# Mutating a minibinder against a DUF4286 domain-containing protein

Target, a DUF4286 domain-containing protein from the Bacteroidota/Chlorobiota group: MVLYNVTVGIDIDVEEEWLNWMREHHIPAVMNTGMFIEHKIFKVLSQEEEQSVSYSIQYFAENIDKVVEYLNSYAPPLVEAHRARYKDRHVAFRTLLEEVQ

Starting binder: QKKKKRRRFIAVNVYDKDDGSDSQPYQGLFKTAKEVADWLKKVGYKKVKIDVDKLSDNSEDLADELNDAFEDYNEDDDYESYVEAEYVYVNER

Computed backbone of the complex, before any changes:
């Protein structure tokens, strides 16, 4: 199993609106690609700056080939939709994790 | 017998040079220099020049050679982004 993790730092003044949009629109759009079998979202408990909070959005794929297909075929317009909506209000950091068995 | 073979991918990241946001809008995973070149053209980075014929997809240095090829684009102040290649290794069967 492969975890595609997106860590988003979001300005506090748009946090509630961003969470609503993530839950109602963005995360469903990512899941509807069929490339991921599960998702989870976590709030990062440590705060690096006074005016931002961070979230881990976790997308679980059966294998790396599903992540490759997502990134190469589906991700660009989805990433752009988030970036255009929250320009200058967010940062994003991506990590790929392999399940250790 | 289980065989744990590390699969290597080239991750391509695009970063904004002069953006108040640290967002990384584009990331793809590829096996070959040609795939990297084709993807960059498709997503709008047509000015990034890669001489695919001078690269070896099996080279241990492929990511560094791609970054060398990106250097002219990355150093050009007319562009608001820079491009970076890195390795991703996966132990999947």
């Amino acid at each position: 199993m492969v975890l595609y993790n997106v860590t988003v730092g979001i300005d506090i003044d748009v946090e509630e609106e961003w969470l609503n949009w993530m839950r109602e629109h963005h995360i469903p759009a990512v899941m509807n690609t069929g490339m991921f079998i599960e998702h989870k979202i976590f709030k990062v408990l440590s705060q690096e700056e006074e005016q931002s909070v961070s979230y881990s959005i976790q997308y679980f794929a059966e294998n790396i080939d599903k992540v490759v297909e997502y990134l190469n075929s589906y991700a660009p317009p989805l990433v752009e939709a988030h970036r255009a909506r929250y320009k200058d209000r967010h940062v994003a950091f991506r990590t790929l994790l392999e399940e250790v068995q | 017998q289980k065989k744990k073979k590390r699969r290597r991918f080239i991750a391509v990241n695009v970063y904004d040079k002069d953006d108040g946001s640290d967002s990384q809008p584009y990331q793809g995973l590829f096996k070959t220099a040609k795939e990297v070149a084709d993807w960059l053209k498709k997503v709008g980075y047509k000015k990034v020049k890669i001489d695919v014929d001078k690269l070896s997809d099996n080279s241990e240095d492929l990511a560094d050679e791609l970054n060398d090829a990106f250097e002219d684009y990355n150093e050009d102040d007319d562009y608001e982004s820079y491009v970076e290649a890195e390795y991703v290794y996966v132990n999947e069967r």

Nothing here is measured in an assay; all structures and effects on binding are model predictions.

## Design 1: F9D

After F9D, the binder is predicted to show a large loss in affinity relative to the starting sequence. In the binder's first strand, F9 rests against I64 and V68 of a target helix. With aspartate there, the model finds no reliable binding arrangement, probably because a short, charged side chain cannot cover this hydrophobic patch. The starting binder remains the parent sequence.

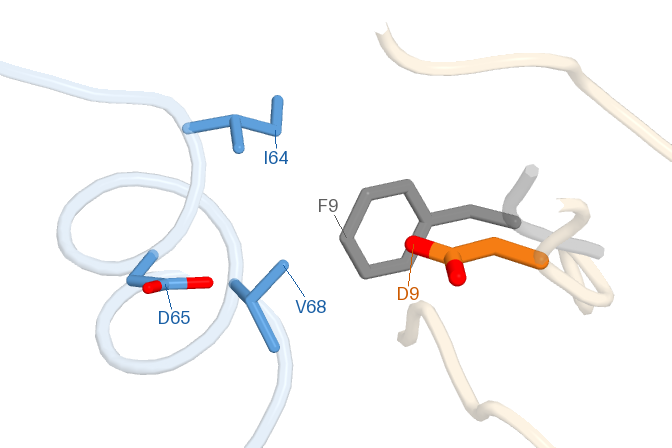
F9D beside target I64, D65 and V68, with the old side chain gray, the new one orange and target residues blue. The close-ups each come from a single predicted structure, whose polar contacts are dashed; only those that persist from model to model count as bonds in the text.

## Design 2: Q24Y+Y26V+N91Y

If the binder takes on Q24Y+Y26V+N91Y, its engagement with the target is expected to be impaired. In the parent sequence, Q24 has no lasting contact, Y26 lies against target P76, and N91 hydrogen bonds to target E98. The variant cannot be placed with confidence. Losing the ring at 26 or the amide at 91 could be responsible, and none of the three mutations is kept.

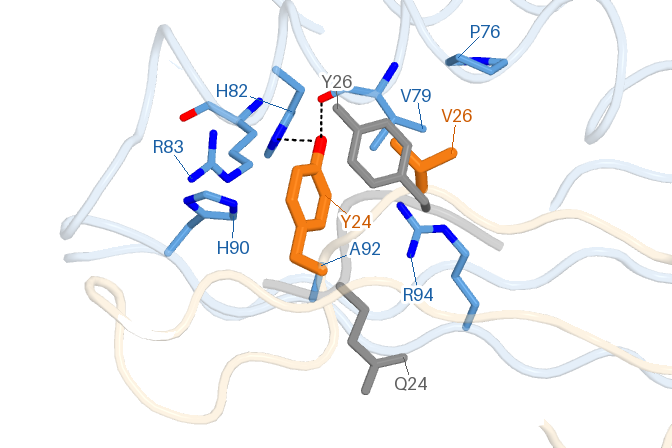
Q24Y and Y26V with target P76, V79, H82, R83, H90, A92 and R94.

## Design 3: D22Y+P25Y+Y87L

For the D22Y+P25Y+Y87L variant, predicted affinity rises relative to the parent sequence. In the binder's second strand, P25 only grazes target V79, whereas Y25 packs against target R83, a plausible partner for an aromatic ring. Binder loop position 22 trades a faint contact with target H90 for faint ones with V91 and A92, and binder position 87 stays off the interface. The new packing may explain the gain, though it is not tested alone. All three mutations carry forward.

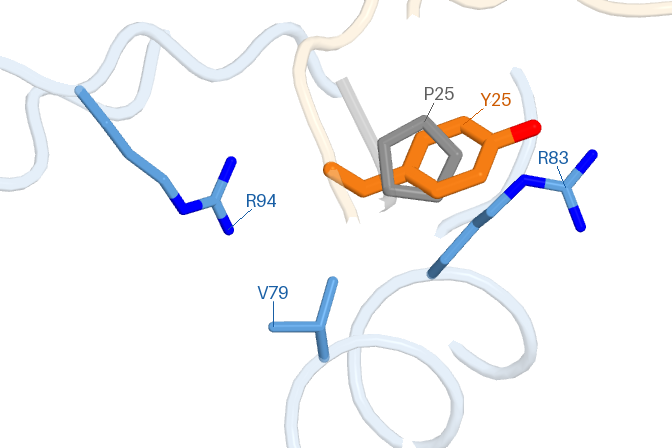
P25Y with target V79, R83 and R94.

## Design 4: F9V+D16Y

Introduced into the parent sequence, F9V+D16Y produces a large loss in modelled binding. Both positions, in the binder's first strand, lose their partners. Valine is hydrophobic but apparently too short to reach target I64 and V68, and tyrosine cannot replace the salt bridge from binder D16 to target R83. Either loss could matter, and the pair is dropped.

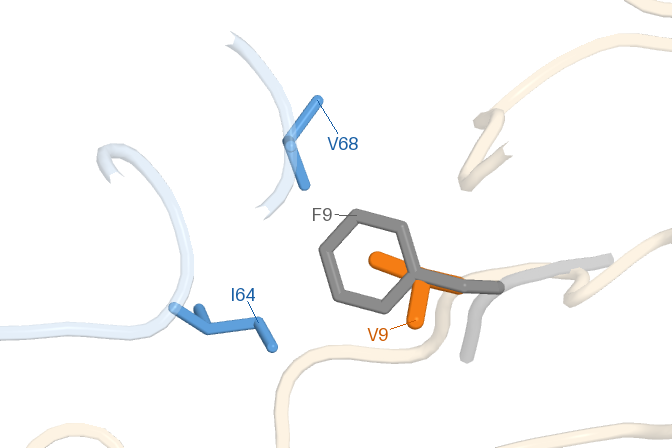
F9V with target I64 and V68.

## Design 5: Q24A+Y26W+N91R

The computed read on Q24A+Y26W+N91R is a large loss in affinity. In the current parent sequence, loop residue Q24 hydrogen bonds to target A92 and R94, Y26 meets target P76 and E80, and N91 bonds to target E98. Their replacements make only glancing contacts. The binder also shifts, losing the packing of its Y25 against target R83 and its Q27 against target R94. Removing several polar anchors at once probably unseats it. The parent sequence stands.

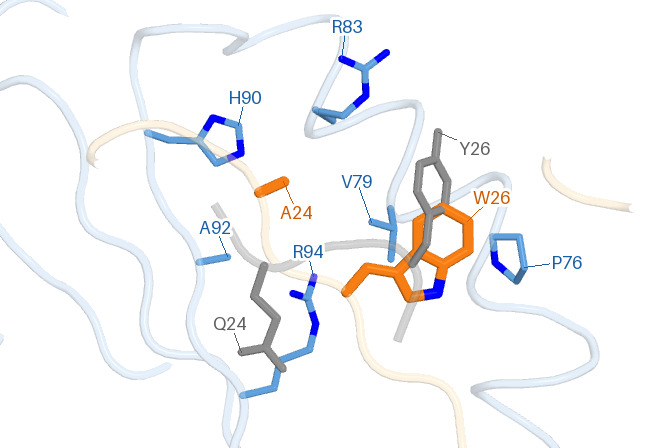
Q24A and Y26W, with the old binder laid onto the new pose, near target P76, V79, R83, H90, A92 and R94.

## Design 6: Q24R+V90L

The Q24R+V90L variant is predicted to leave the binder less able to bind the target. Arginine at 24 retains a backbone hydrogen bond to target R94 but loses glutamine's other contacts, including the backbone pairing with target A92. In the binder's third strand, L90 meets target I64 as valine does. Elsewhere, binder F9, Q27 and L29 lose touch with target I64, R94 and L96, respectively, suggesting that the larger side chains disturb the fit. Neither is kept.

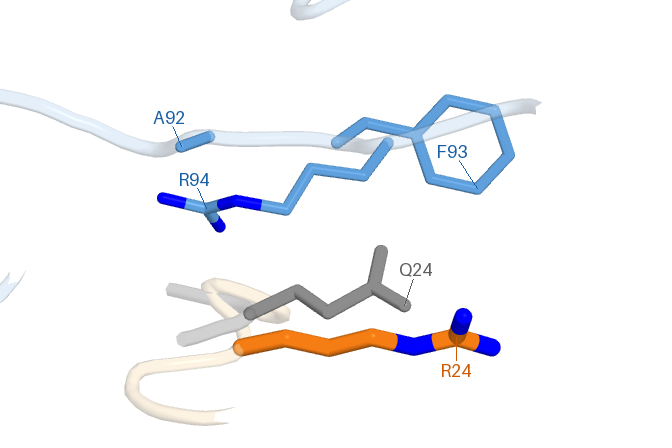
Q24R with target A92, F93 and R94.

## Design 7: Y25W+V90R

After Y25W+V90R, the binder is expected to lose affinity relative to the parent sequence. Its W25 still lies against target R83, and its R90 keeps contact with target I64 while adding a salt bridge to target E98. However, binder N91 loses both hydrogen bonds to that glutamate. The arginine may be competing for a partner already well engaged. Both mutations are discarded.

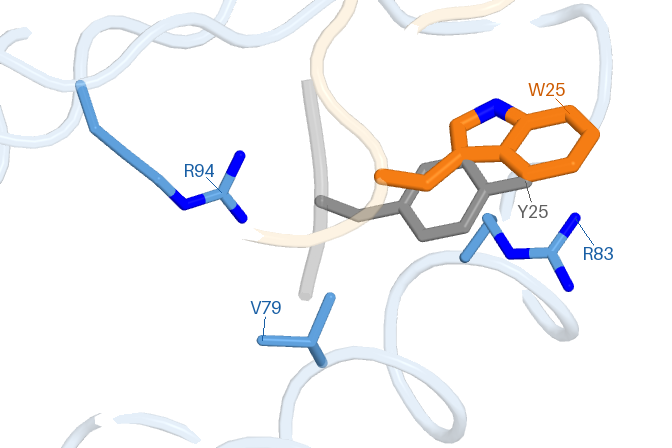
Y25W with target V79, R83 and R94.

## Design 8: S81I

If the binder takes on S81I, its engagement with the target is predicted to be enhanced. Neither serine nor isoleucine at this third-strand position makes a lasting target contact, so the contacts do not explain the gain. Isoleucine generally favors strands and might steady the binder's fold. S81I joins the parent sequence.

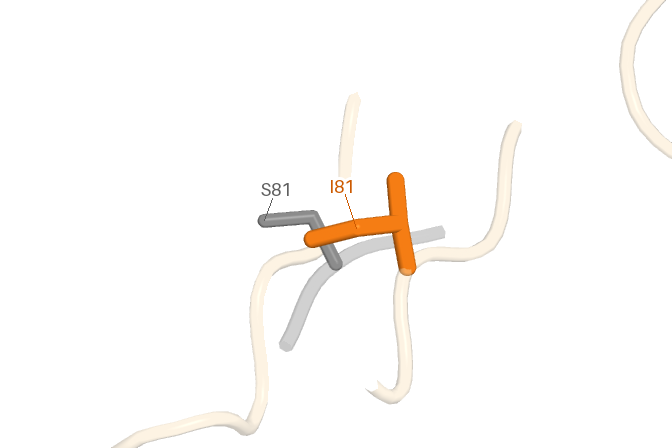
S81I, with no target residue close enough to be drawn.

## Design 9: L29N+E92H

For the L29N+E92H variant, computed affinity falls sharply. In the binder's second strand, L29 nestles among target I64, V68, L71 and L96, while its backbone bonds to target N72. Binder loop residue E92 touches target N63 and bonds to the backbone of I64. The variant yields no dependable complex. A polar amide in the hydrophobic cluster is the likelier cause, although E92H may contribute. Neither mutation is retained.

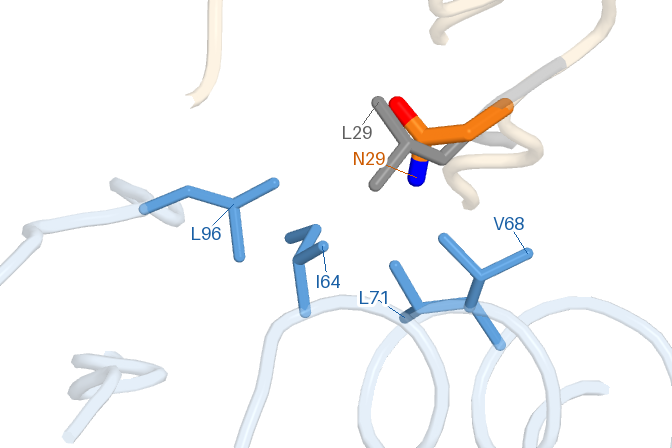
L29N with target I64, V68, L71 and L96.

## Design 10: K42H+V90G

Introduced into the parent sequence, K42H+V90G produces a large predicted loss in binding. From the binder's first helix, K42 hydrogen bonds to the backbone of target N72, which the shorter histidine hardly reaches. Glycine at 90 removes the side chain that covers target I64 and may also loosen the strand. A new salt bridge between binder R6 and target E98 apparently cannot compensate, and the parent sequence is unchanged.

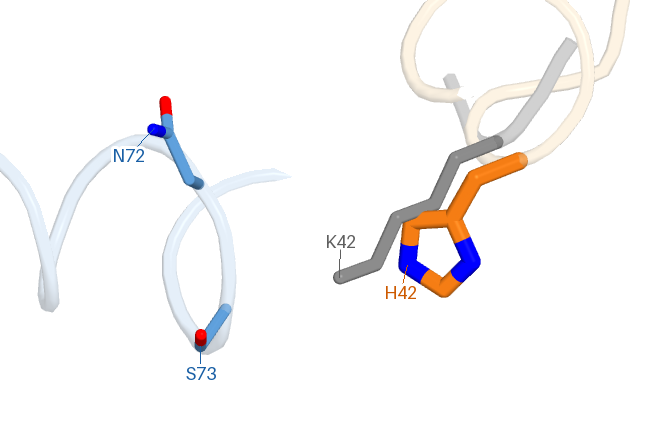
K42H with target N72 and S73.

## Design 11: R7Y+Y25W

The model's read on R7Y+Y25W is a large drop in affinity. In the binder's first strand, Y7 replaces the salt bridge to target D65 with a hydrogen bond and settles against target I64 and V68. Binder F9 leaves those two residues for target L96, so the tyrosine may be displacing it. Binder K5 picks up a salt bridge to D65, seemingly to little avail. At 25, tryptophan keeps target R83 but loses tyrosine's current contacts with target H90 and R94. The pair is dropped.

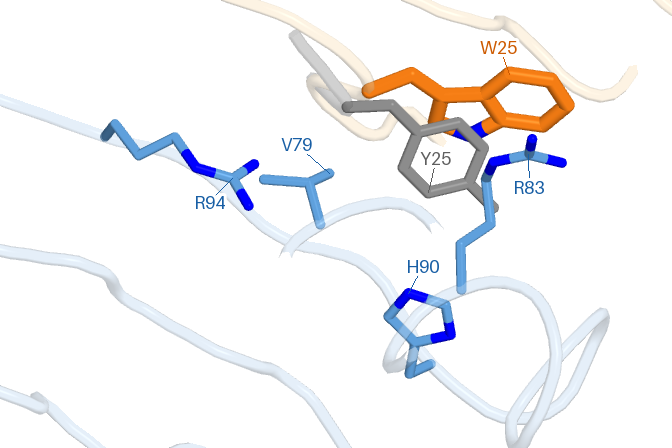
Y25W with target V79, R83, H90 and R94.

## Design 12: D19N+Q27A+G28Q

The D19N+Q27A+G28Q variant is expected to leave the binder far less able to bind. Its loop position 19 lets go of target D88, and alanine at 27 gives up target R94, merely brushing L71. Binder Q28 gains packing against target N72, but binder K42 loses its hydrogen bond there, perhaps through crowding. Binder Q24 and L29 also part from target F93 and I64, respectively. None of the mutations carries forward.

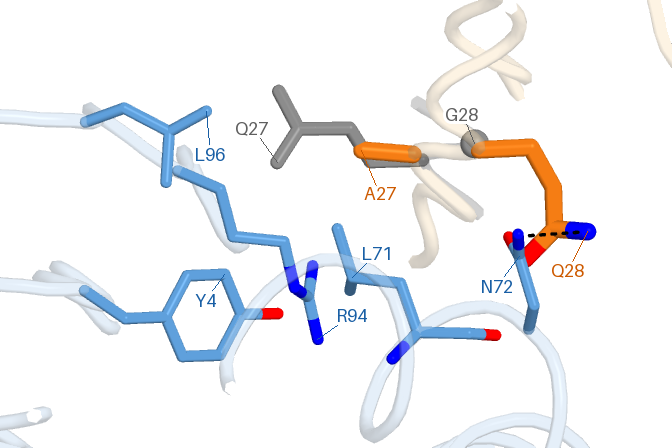
Q27A and G28Q with target Y4, L71, N72, R94 and L96.

## Design 13: L29A+V90M

After L29A+V90M, the binder shows a large loss in predicted affinity, and no trustworthy docking emerges. Alanine at 29 is nonpolar but probably too small to span target I64, V68, L71 and L96. Methionine at 90 could also fit less well than valine against target I64. Together with design 9, this suggests that position 29 needs both bulk and hydrophobicity, though neither design isolates it. The parent sequence stays.

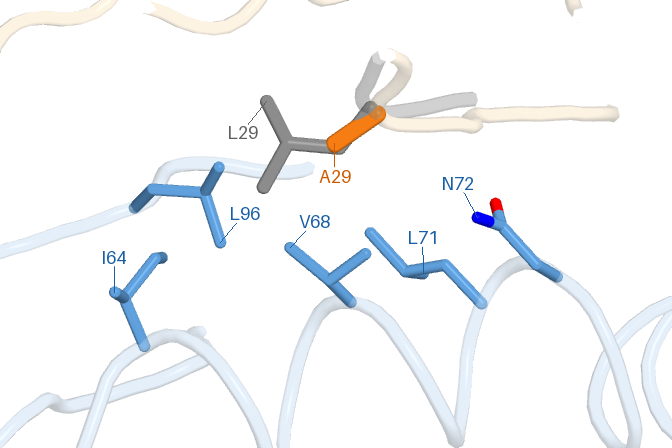
L29A with target I64, V68, L71, N72 and L96.

## Design 14: Q27M+N91D

If the binder takes on Q27M+N91D, its modelled engagement with the target is enhanced. In the second strand, M27 keeps glutamine's contact with target R94 and adds L71 and L96, leucines that suit a flexible, nonpolar side chain. Binder D91 retains the backbone hydrogen bond to target E98 but loses the side-chain bond and brings two negative charges together. Binder E92 gains packing against target I64. Methionine seems the likelier source of the gain, but the effects are not separated. Both mutations enter the parent sequence.

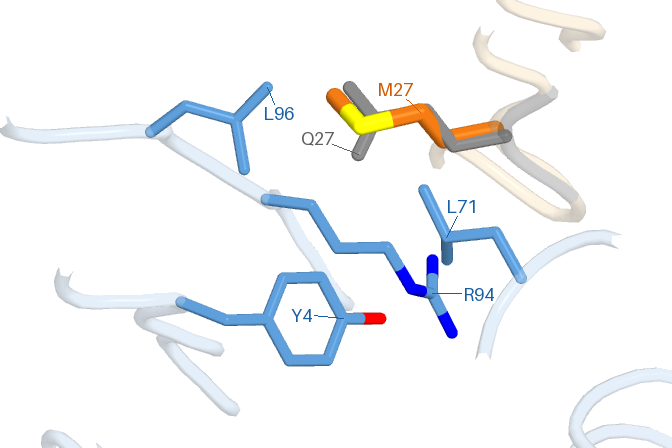
Q27M with target Y4, L71, R94 and L96.

## Design 15: Q24D+M27H+D91E

For the Q24D+M27H+D91E variant, predicted affinity falls steeply. Binder D24 forms a salt bridge with target R94 at the cost of glutamine's hydrogen bonds and packing along target A92, F93 and R94. The more polar H27 loses target L96, and binder E91 leaves the like-charge pairing with target E98 in place. Other contacts rearrange, with binder Y26 moving from target V79 to P76. One salt bridge appears to be a poor exchange for these losses, and all three mutations are set aside.

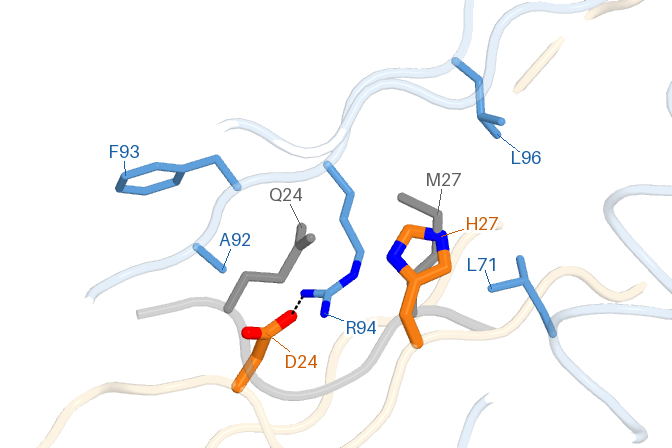
Q24D and M27H with target L71, A92, F93, R94 and L96.

## Design 16: Y22G+Y25L

Introduced into the parent sequence, Y22G+Y25L produces a gain in predicted binding. Binder position 22 only skims target F93 before and after. Leucine at 25 exchanges packing against target R83 for light contact with V79, R83 and R94, and binder E92 loses a backbone hydrogen bond to target E98. These contacts do not account for the improvement, although glycine might let the loop settle more easily. Both mutations are kept.

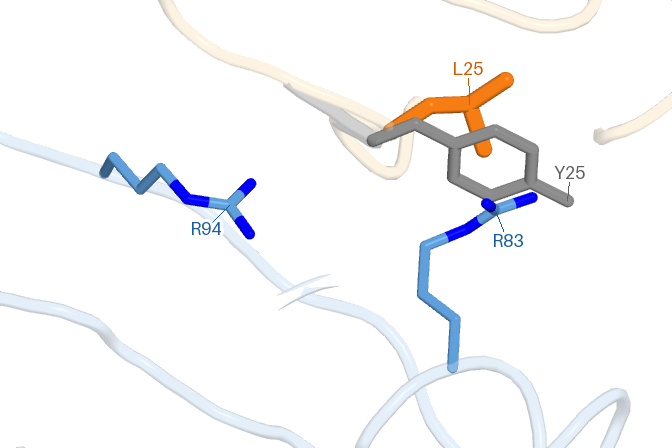
Y25L with target R83 and R94.

## The resulting binder

Design 16 is the best overall and is predicted to bind far better than the start. It carries D22G+P25L+Q27M+S81I+Y87L+N91D, and its interface is modelled with confidence.

Final sequence: QKKKKRRRFIAVNVYDKDDGSGSQLYMGLFKTAKEVADWLKKVGYKKVKIDVDKLSDNSEDLADELNDAFEDYNEDDDYEIYVEAELVYVDER

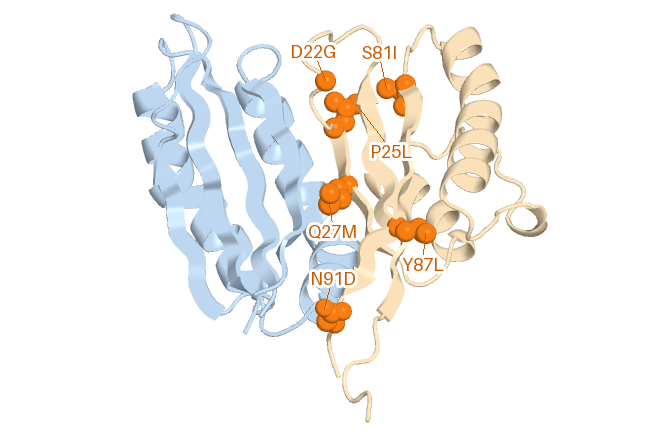
The whole final complex, with the target pale blue, the binder pale orange and side chains that differ from the start as orange spheres.

## What this target wants from a binder

The predictions favor hydrophobic cover for target I64, V68, L71 and L96. The binder supplies it with an aromatic ring at F9, a bulky aliphatic side chain at L29, a flexible nonpolar one at M27 and a compact one at V90.

Around that patch, they favor polar residues with suitable reach. Binder Q24 bonds along the target strand at A92 and R94, R7 pairs with target D65, K42 reaches the backbone of target N72, and Y26 meets target V79 and E80. The backbone of binder position 91 holds target E98. Aromatic rings appear unnecessary at binder positions 22 and 25, while isoleucine at 81 is favored without a steady target contact.

The predictions argue against putting charge, polarity or much smaller side chains on the hydrophobic patch, and against replacing binder Q24 or V90. New salt bridges and larger rings fare poorly when they come at the expense of existing contacts. Only F9D and S81I are tested alone, so the other preferences are inferred from combined mutations.